# Designing a minibinder for Xenopus LOC100158267

Target, the Xenopus protein LOC100158267: MKCIVVLLACAAVGWAQSCGPQPGAQNLARSGGVKQSSTYSPQFSVDKAVDGIKDTNTFAHGCAITGNDKDAWWQVDLRNSYKVASVVIVNRGDCCADRLKGAEIRVGDSADNDNPVCATVTDVSQLTITLCCKGMVGRYVSVVIPGRNEYLQLCEVEVYGEEYKAEEQKSLCW

Starting binder: MLSREEMLEELRRQRRRVGNILARIFQRLIAKFGDVDEAERVLFGVHGIMNEIFDEMERIVSGQ

Predicted structure:
Amino acid sequence: MKCIVVLLACAAVGWAQSCGPQPGAQNLARSGGVKQSSTYSPQFSVDKAVDGIKDTNTFAHGCAITGNDKDAWWQVDLRNSYKVASVVIVNRGDCCADRLKGAEIRVGDSADNDNPVCATVTDVSQLTITLCCKGMVGRYVSVVIPGRNEYLQLCEVEVYGEEYKAEEQKSLCW
Amino acid sequence: MLSREEMLEELRRQRRRVGNILARIFQRLIAKFGDVDEAERVLFGVHGIMNEIFDEMERIVSGQ
């Protein structure tokens, strides 16, 4: 008697269409481990993107700012897998908001910033940008400016979603 | 007497005020000279000093 392995895809469970945080939702990035490709100077350290201070004037508290890196990136390790519903970015507002245009939000299990793209920043006319990740599952969330040298400038990054629980693979025995 | 939290909030307010002044100067430098990267290099240097001063004051107030 051969067992039939039934792979139940959790697409319906792992795909959420909600965008924007619900009232009281927990920002998953706040307690995560953060890295960026480089740091312009010490006051623009990577933690400025997750310190809860959303001031867009980088001359005040400061934002997380890389150097002029090719494929500049910022990453948070959420420490567990989540179905990521949305990512909220607070952009630099005193200057240079267009530097963020074309940035990709990538979500997955690799720490190397090569995860699938869930959304791309296309409109920087507002400084607070909500990007829908559609329940894409991952432990790492990164913001990457691909294909050019640029300063990545993030005054805050927030991540919203639900904890992911992989379905147990079931064998059908007969 | 100001509480620890009230002193921290005052320091954050003053940091924002200094930052607004630096941002205004930055825009005038760009308007006059047209070189964003050079204006950033100079004023981010000034901002770095300001940031160290405020960070130290906040450490003192926090008891660190």

Every structure and change in binding described here is a computed estimate, plausible but never measured.

## Contacts along both helices

What does Asp37Glu/Glu40Asp/Phe44Leu/Asn51Gly do? In the binder, Asp37 forms a salt bridge with target Arg99, and Glu40 with target Arg92 and Arg99. Binder Phe44 nestles among target Tyr40, Phe44, Thr58 and Phe59, while binder Asn51 rests against target Gln43.

Prediction: Predicted affinity falls sharply, and no reliable pose emerges. Altered reach of the acids and loss of the aromatic ring could both contribute. The starting design remains the parent, the design that subsequent variants build on.

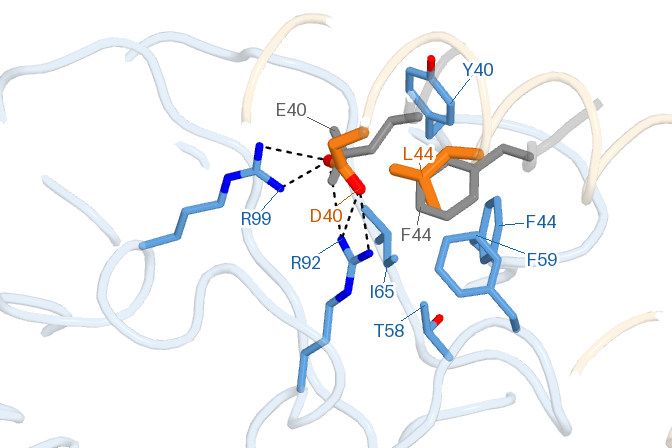
Phe44Leu and Glu40Asp near target Tyr40, Phe44, Phe59, Arg92 and Arg99, with old side chains gray, new ones orange and target residues blue. Each close-up shows one of several predicted models, with close polar atoms joined by dashes; the text counts only contacts that most of the models share.

How does Arg15Gly/Leu22His fare? On binder helix 1, Arg15 grazes target Ala60 and Leu22 lies against target Phe59.

Prediction: The variant underperforms in silico, although both positions keep their contacts. Polar histidine may suit the phenyl ring less well than leucine, and glycine may loosen the helix.

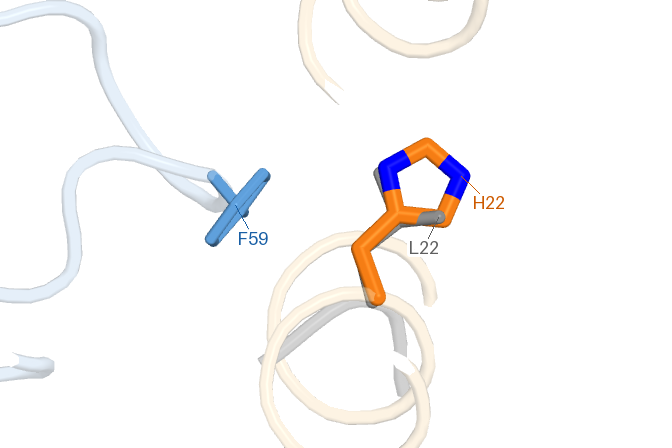
Leu22His beside target Phe59.

What follows from Arg15Tyr/Asn20Thr/Glu40Gln/Leu43Val? Besides binder Arg15 and the salt-bridging Glu40, this changes Asn20, which hydrogen-bonds to target Asn57, and Leu43, which contacts target Phe59.

Prediction: Predicted affinity holds about level, and the parent stays. Binder Gln40 hydrogen-bonds to both target arginines, suggesting that a neutral amide can stand in for the acid. Binder Thr20 only brushes target Asn57, but Val43 still meets target Phe59, and added packing, including Tyr15 against target Ala60, may offset any losses.

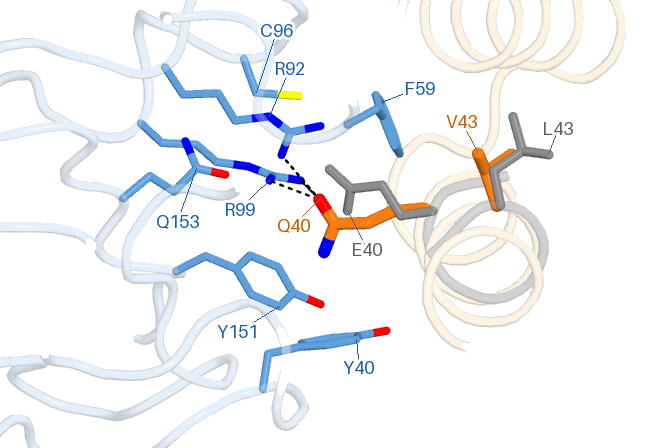
Glu40Gln and Leu43Val with target Phe59, Arg92 and Arg99.

## The target's arginines and their surroundings

What happens with Asp37Ala/Glu40Lys? These mutations replace the binder acids that pair with target Arg92 and Arg99.

Prediction: Predicted affinity decreases greatly, and the binder cannot be placed with confidence. Alanine cannot form a salt bridge, and lysine brings positive charge toward the arginines, so lost attraction and new repulsion are likely causes.

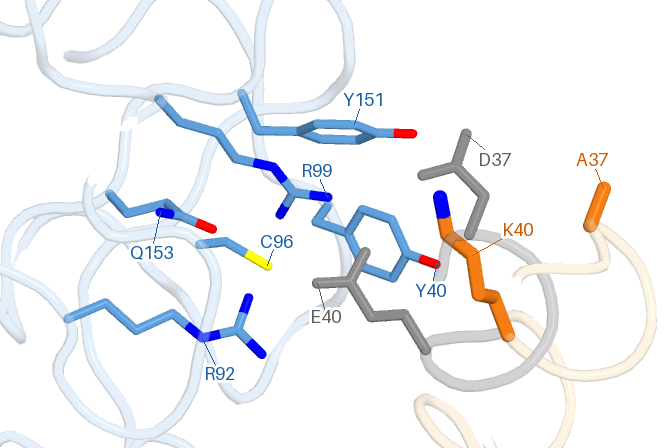
Glu40Lys and Asp37Ala, overlaid on the parent's pose, near target Arg92 and Arg99.

How does Arg16Lys/Glu40Gln/Leu43Trp/Phe44Val compare? Binder Arg16 skims target Asp55 and Ala60, Glu40 pairs with the target arginines, and Leu43 and Phe44 both touch target Phe59.

Prediction: This variant is predicted to bind far more weakly, with no dependable pose. Since Glu40Gln was tolerated earlier, suspicion falls more on bulky tryptophan crowding the interface or small valine leaving a gap.

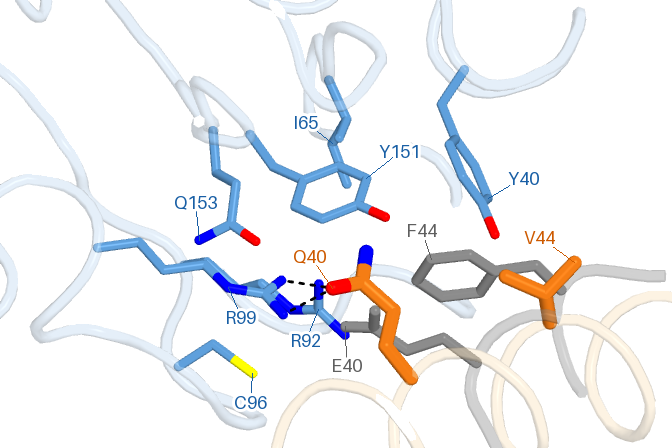
Phe44Val and Glu40Gln near target Tyr40, Ile65, Arg92 and Arg99.

What is the effect of Gln27Arg/Arg41Ile? Binder Gln27 hydrogen-bonds to the backbone of target Asp94, and binder Arg41 lightly touches target Tyr40.

Prediction: Predicted affinity is essentially unchanged, so the parent is retained. Binder Arg27 and Ile41 make only glancing contact with those same partners, suggesting that the hydrogen bond from position 27 is dispensable.

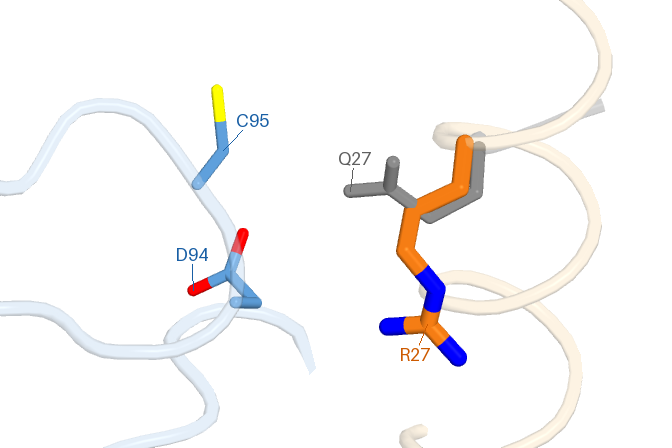
Gln27Arg beside target Asp94 and Cys95.

## Helix 2 near target Gln43

What does Leu43Met/His47Gln/Gly48Ala/Met57Ala bring? Binder His47 lies against target Gln43, Phe44 and Phe59, hydrogen-bonding to target Gln43 and the backbone of target Phe59 and Ala60. Binder Leu43 meets target Phe59, Gly48 grazes target Gln43, and Met57 has no consistent partner.

Prediction: Predicted affinity rises, and this variant becomes the parent. Binder Gln47 keeps the bond to target Gln43 and now bonds to the backbone of target Thr58 and Phe59. Binder Met43 contacts target Phe59, joined by binder Ala23. Glutamine may fit this loop better and alanine may steady the helix, but no single mutation can be credited.

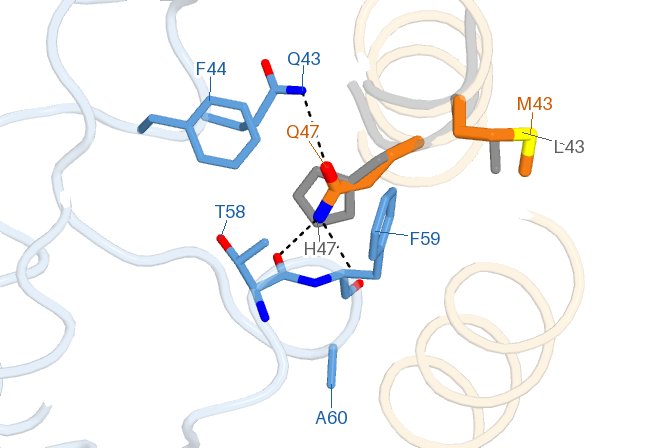
His47Gln and Leu43Met with target Gln43, Phe44, Thr58 and Phe59.

What if Gln47His/Ala48Gly restores those starting residues? In the parent, Gln47 bonds to target Gln43 and the target backbone, while Ala48 just reaches target Gln43.

Prediction: The reversion is predicted to bind more weakly. Binder His47 lacks the bond to target Thr58, and binder Ala23 loses its packing against target Phe59. Gln47, Ala48 or both therefore appear to benefit the binder.

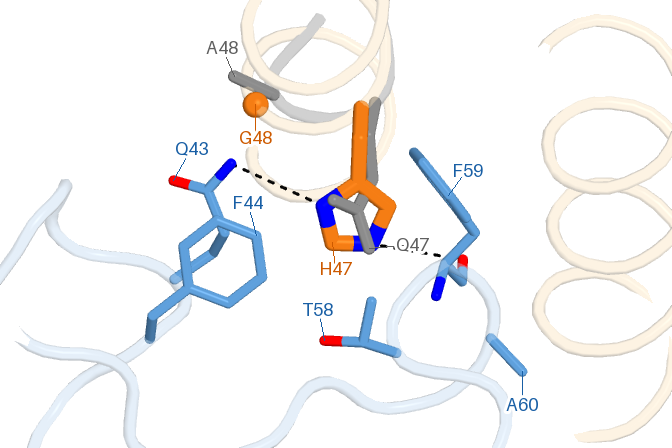
Gln47His and Ala48Gly near target Gln43, Thr58 and Phe59.

Where does Arg16Ala/Glu40Arg/Arg41Lys/Gln47Ala lead? Binder Arg16 and Arg41 brush target Ala60 and Tyr40 respectively, while binder Glu40 supplies salt bridges and Gln47 bonds to the target backbone.

Prediction: There is a steep fall in predicted affinity, and the pose is uncertain. Binder Arg40 probably repels the target arginines, and the Ala47 side chain cannot hydrogen-bond.

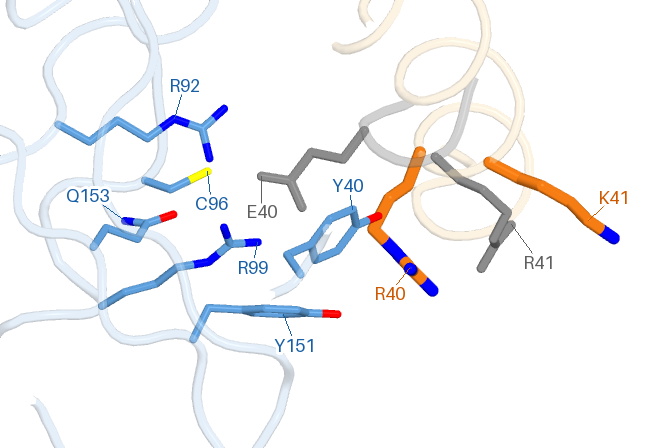
Glu40Arg and Arg41Lys, overlaid on the parent's pose, near target Tyr40, Arg92 and Arg99.

## Polar contacts and the aromatic patch

How does the binder respond to Arg16Gln/Glu58Arg? Its Arg16 has only slight contact with target Ala60, and its Glu58 has no steady contact with the target.

Prediction: The variant outperforms the parent in silico and replaces it. Binder Gln16 hydrogen-bonds to target Asp55, and binder Arg15 now bonds to the backbone of target Phe59 and Ala60. These gains may outweigh the loss of binder Gln47's bond to target Gln43 and of binder Ala23's packing. Binder Arg58 finds no steady partner, though an indirect contribution is possible.

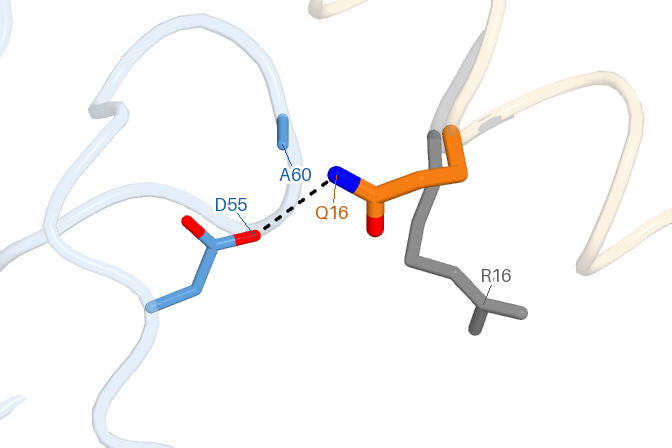
Arg16Gln with target Asp55 and Ala60.

What comes of Gln27Asn/Glu40Ile? Binder Gln27 bonds to the backbone of target Asp94, and binder Glu40 pairs with target Arg92 and Arg99.

Prediction: Predicted affinity decreases sharply, leaving no trustworthy pose. Position 27 accepted a change before, so the likelier cause is isoleucine, which offers the arginines neither charge nor hydrogen bonds.

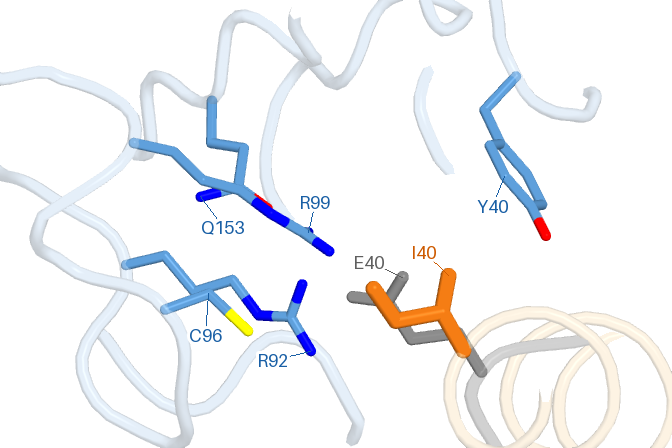
Glu40Ile, overlaid on the parent's pose, facing target Arg92 and Arg99.

What about Leu22Ile/Phe44Asn? Binder Leu22 touches target Phe59, and binder Phe44 spans target Tyr40, Phe44, Thr58 and Phe59.

Prediction: In silico, this variant underperforms by a wide margin. Binder Ile22 still meets target Phe59. Binder Asn44 keeps its backbone hydrogen bond to target Gln43 but packs only against target Phe44, so lost aromatic packing is the probable explanation.

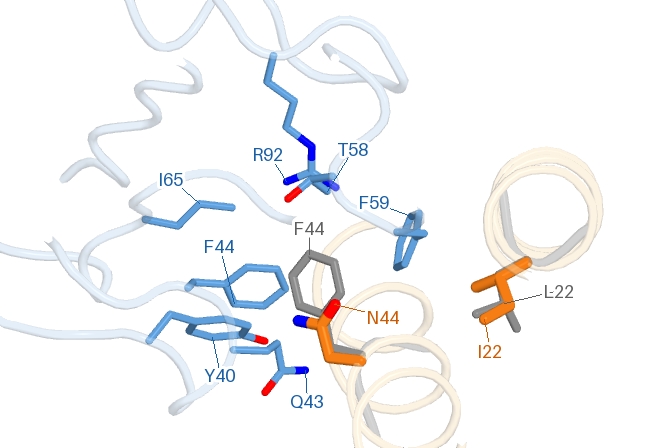
Phe44Asn and Leu22Ile among target Tyr40, Phe44, Thr58 and Phe59.

## The loop around target Phe59

How does Gln16Glu/Asp37Glu/Ala39Ile/Gln47His perform? Binder Gln16 bonds to target Asp55, Asp37 pairs with target Arg99, and Gln47 bonds to the backbone of target Thr58 and Phe59. Binder Ala39 has no regular target contact.

Prediction: Predicted affinity falls. Binder Glu16 puts negative charge beside target Asp55, and Glu37 trades the salt bridge for contact with target Tyr151. Binder His47 loses the bond to target Thr58, and Arg15 its bonds to the target backbone. Any of these could contribute.

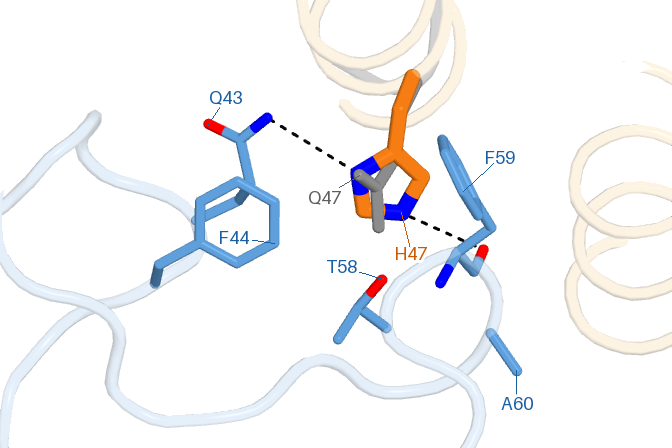
Gln47His beside target Gln43, Phe44, Thr58 and Phe59.

What does Ala23Met/Arg41Phe do? Binder Ala23 lightly touches target Asn57, Phe59 and Asp94, and binder Arg41 skims target Tyr40.

Prediction: The variant is predicted to bind about as tightly as the parent and is not carried forward. Binder Met23 settles against target Asn57 and Asp94, Gln47 regains its bond to target Gln43, and Phe41 remains peripheral. The added contacts bring no evident benefit.

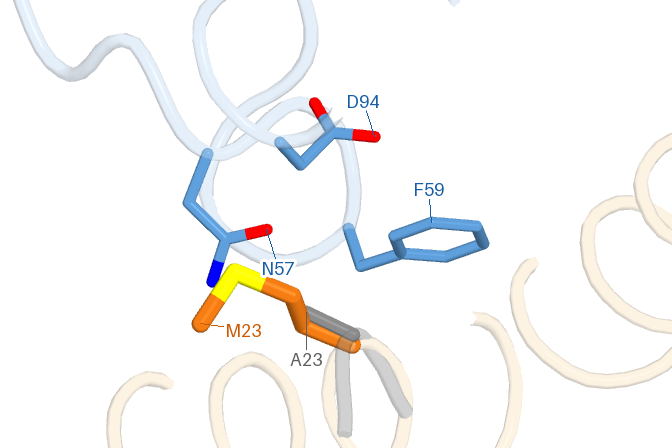
Ala23Met with target Asn57, Phe59 and Asp94.

What results from Phe26Leu/Gln47Arg? Binder Phe26 rests on target Phe59 and Cys95, while binder Gln47 bonds to the target loop's backbone.

Prediction: A large decrease in predicted affinity follows. Binder Leu26 keeps the same partners, but Arg47 approaches the like-charged target Arg92, and binder Phe44 loses its hold on target Gln43, Thr58 and Phe59. Repulsion and disturbed packing are plausible causes, and the smaller leucine may add to them.

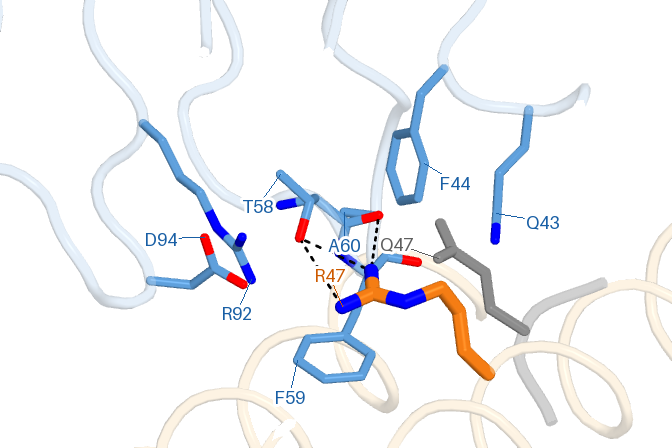
Gln47Arg near target Gln43, Thr58, Phe59 and Arg92.

How does Asp35Asn/Gln47Arg/Ala48Gly/Arg58Glu fare? Binder Gln47 bonds to the backbone of target Thr58 and Phe59, and Ala48 grazes target Gln43. Neither Asp35, in the binder's loop, nor binder Arg58 touches the target consistently.

Prediction: The variant underperforms in silico. Here binder Arg47 hydrogen-bonds to target Gln43 and the target backbone from Thr58 to His61, and binder Gly48 and Asn51 also bond to target Gln43. However, binder Arg15 loses its bonds to the loop. That loss or a more flexible helix may outweigh the gains, but the contacts do not settle it.

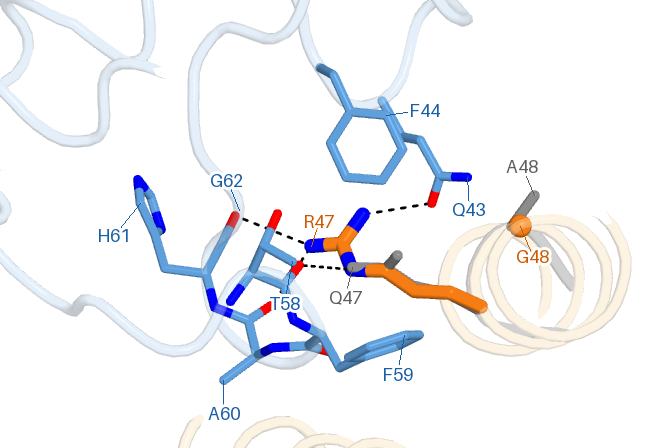
Gln47Arg and Ala48Gly with target Gln43, Thr58, Phe59, Ala60 and His61.

## The whole interface

The best design carries Arg16Gln/Leu43Met/His47Gln/Gly48Ala/Met57Ala/Glu58Arg. It is predicted to bind far more tightly than the starting binder, with a confidently modelled interface.

Final binder: MLSREEMLEELRRQRQRVGNILARIFQRLIAKFGDVDEAERVMFGVQAIMNEIFDEARRIVSGQ

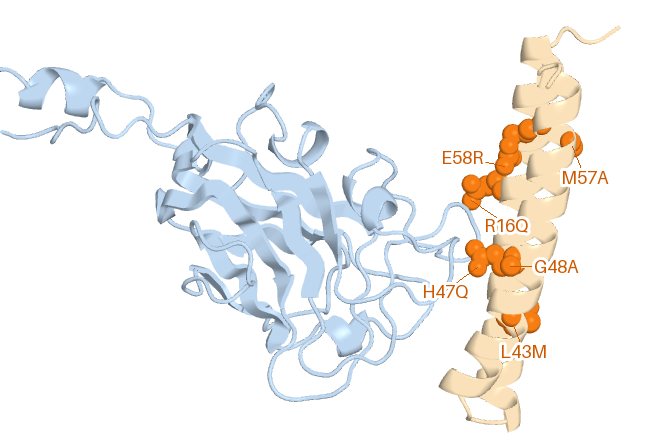
The final complex, with the target pale blue, the binder pale orange and side chains that differ from the start as orange spheres.

The predictions favor a hydrophobic cluster around target Phe59, formed by binder Leu22, Phe26, Met43 and Phe44, with a large aromatic side chain at position 44. Beside it, they favor binder Asp37 and Glu40 facing the target arginines, although glutamine appears acceptable at position 40.

Along the target loop from Asp55 to Ala60, the favored binder offers hydrogen bonds from Arg15, Gln16 and Gln47, with Ala48 alongside. Binder positions 23, 27 and 41 appear more permissive.

Because mutations came in groups, individual preferences remain inferences. The predictions argue against a positive or hydrophobic residue at binder position 40, a smaller side chain at 44, an acid at 16, and histidine or arginine in place of Gln47.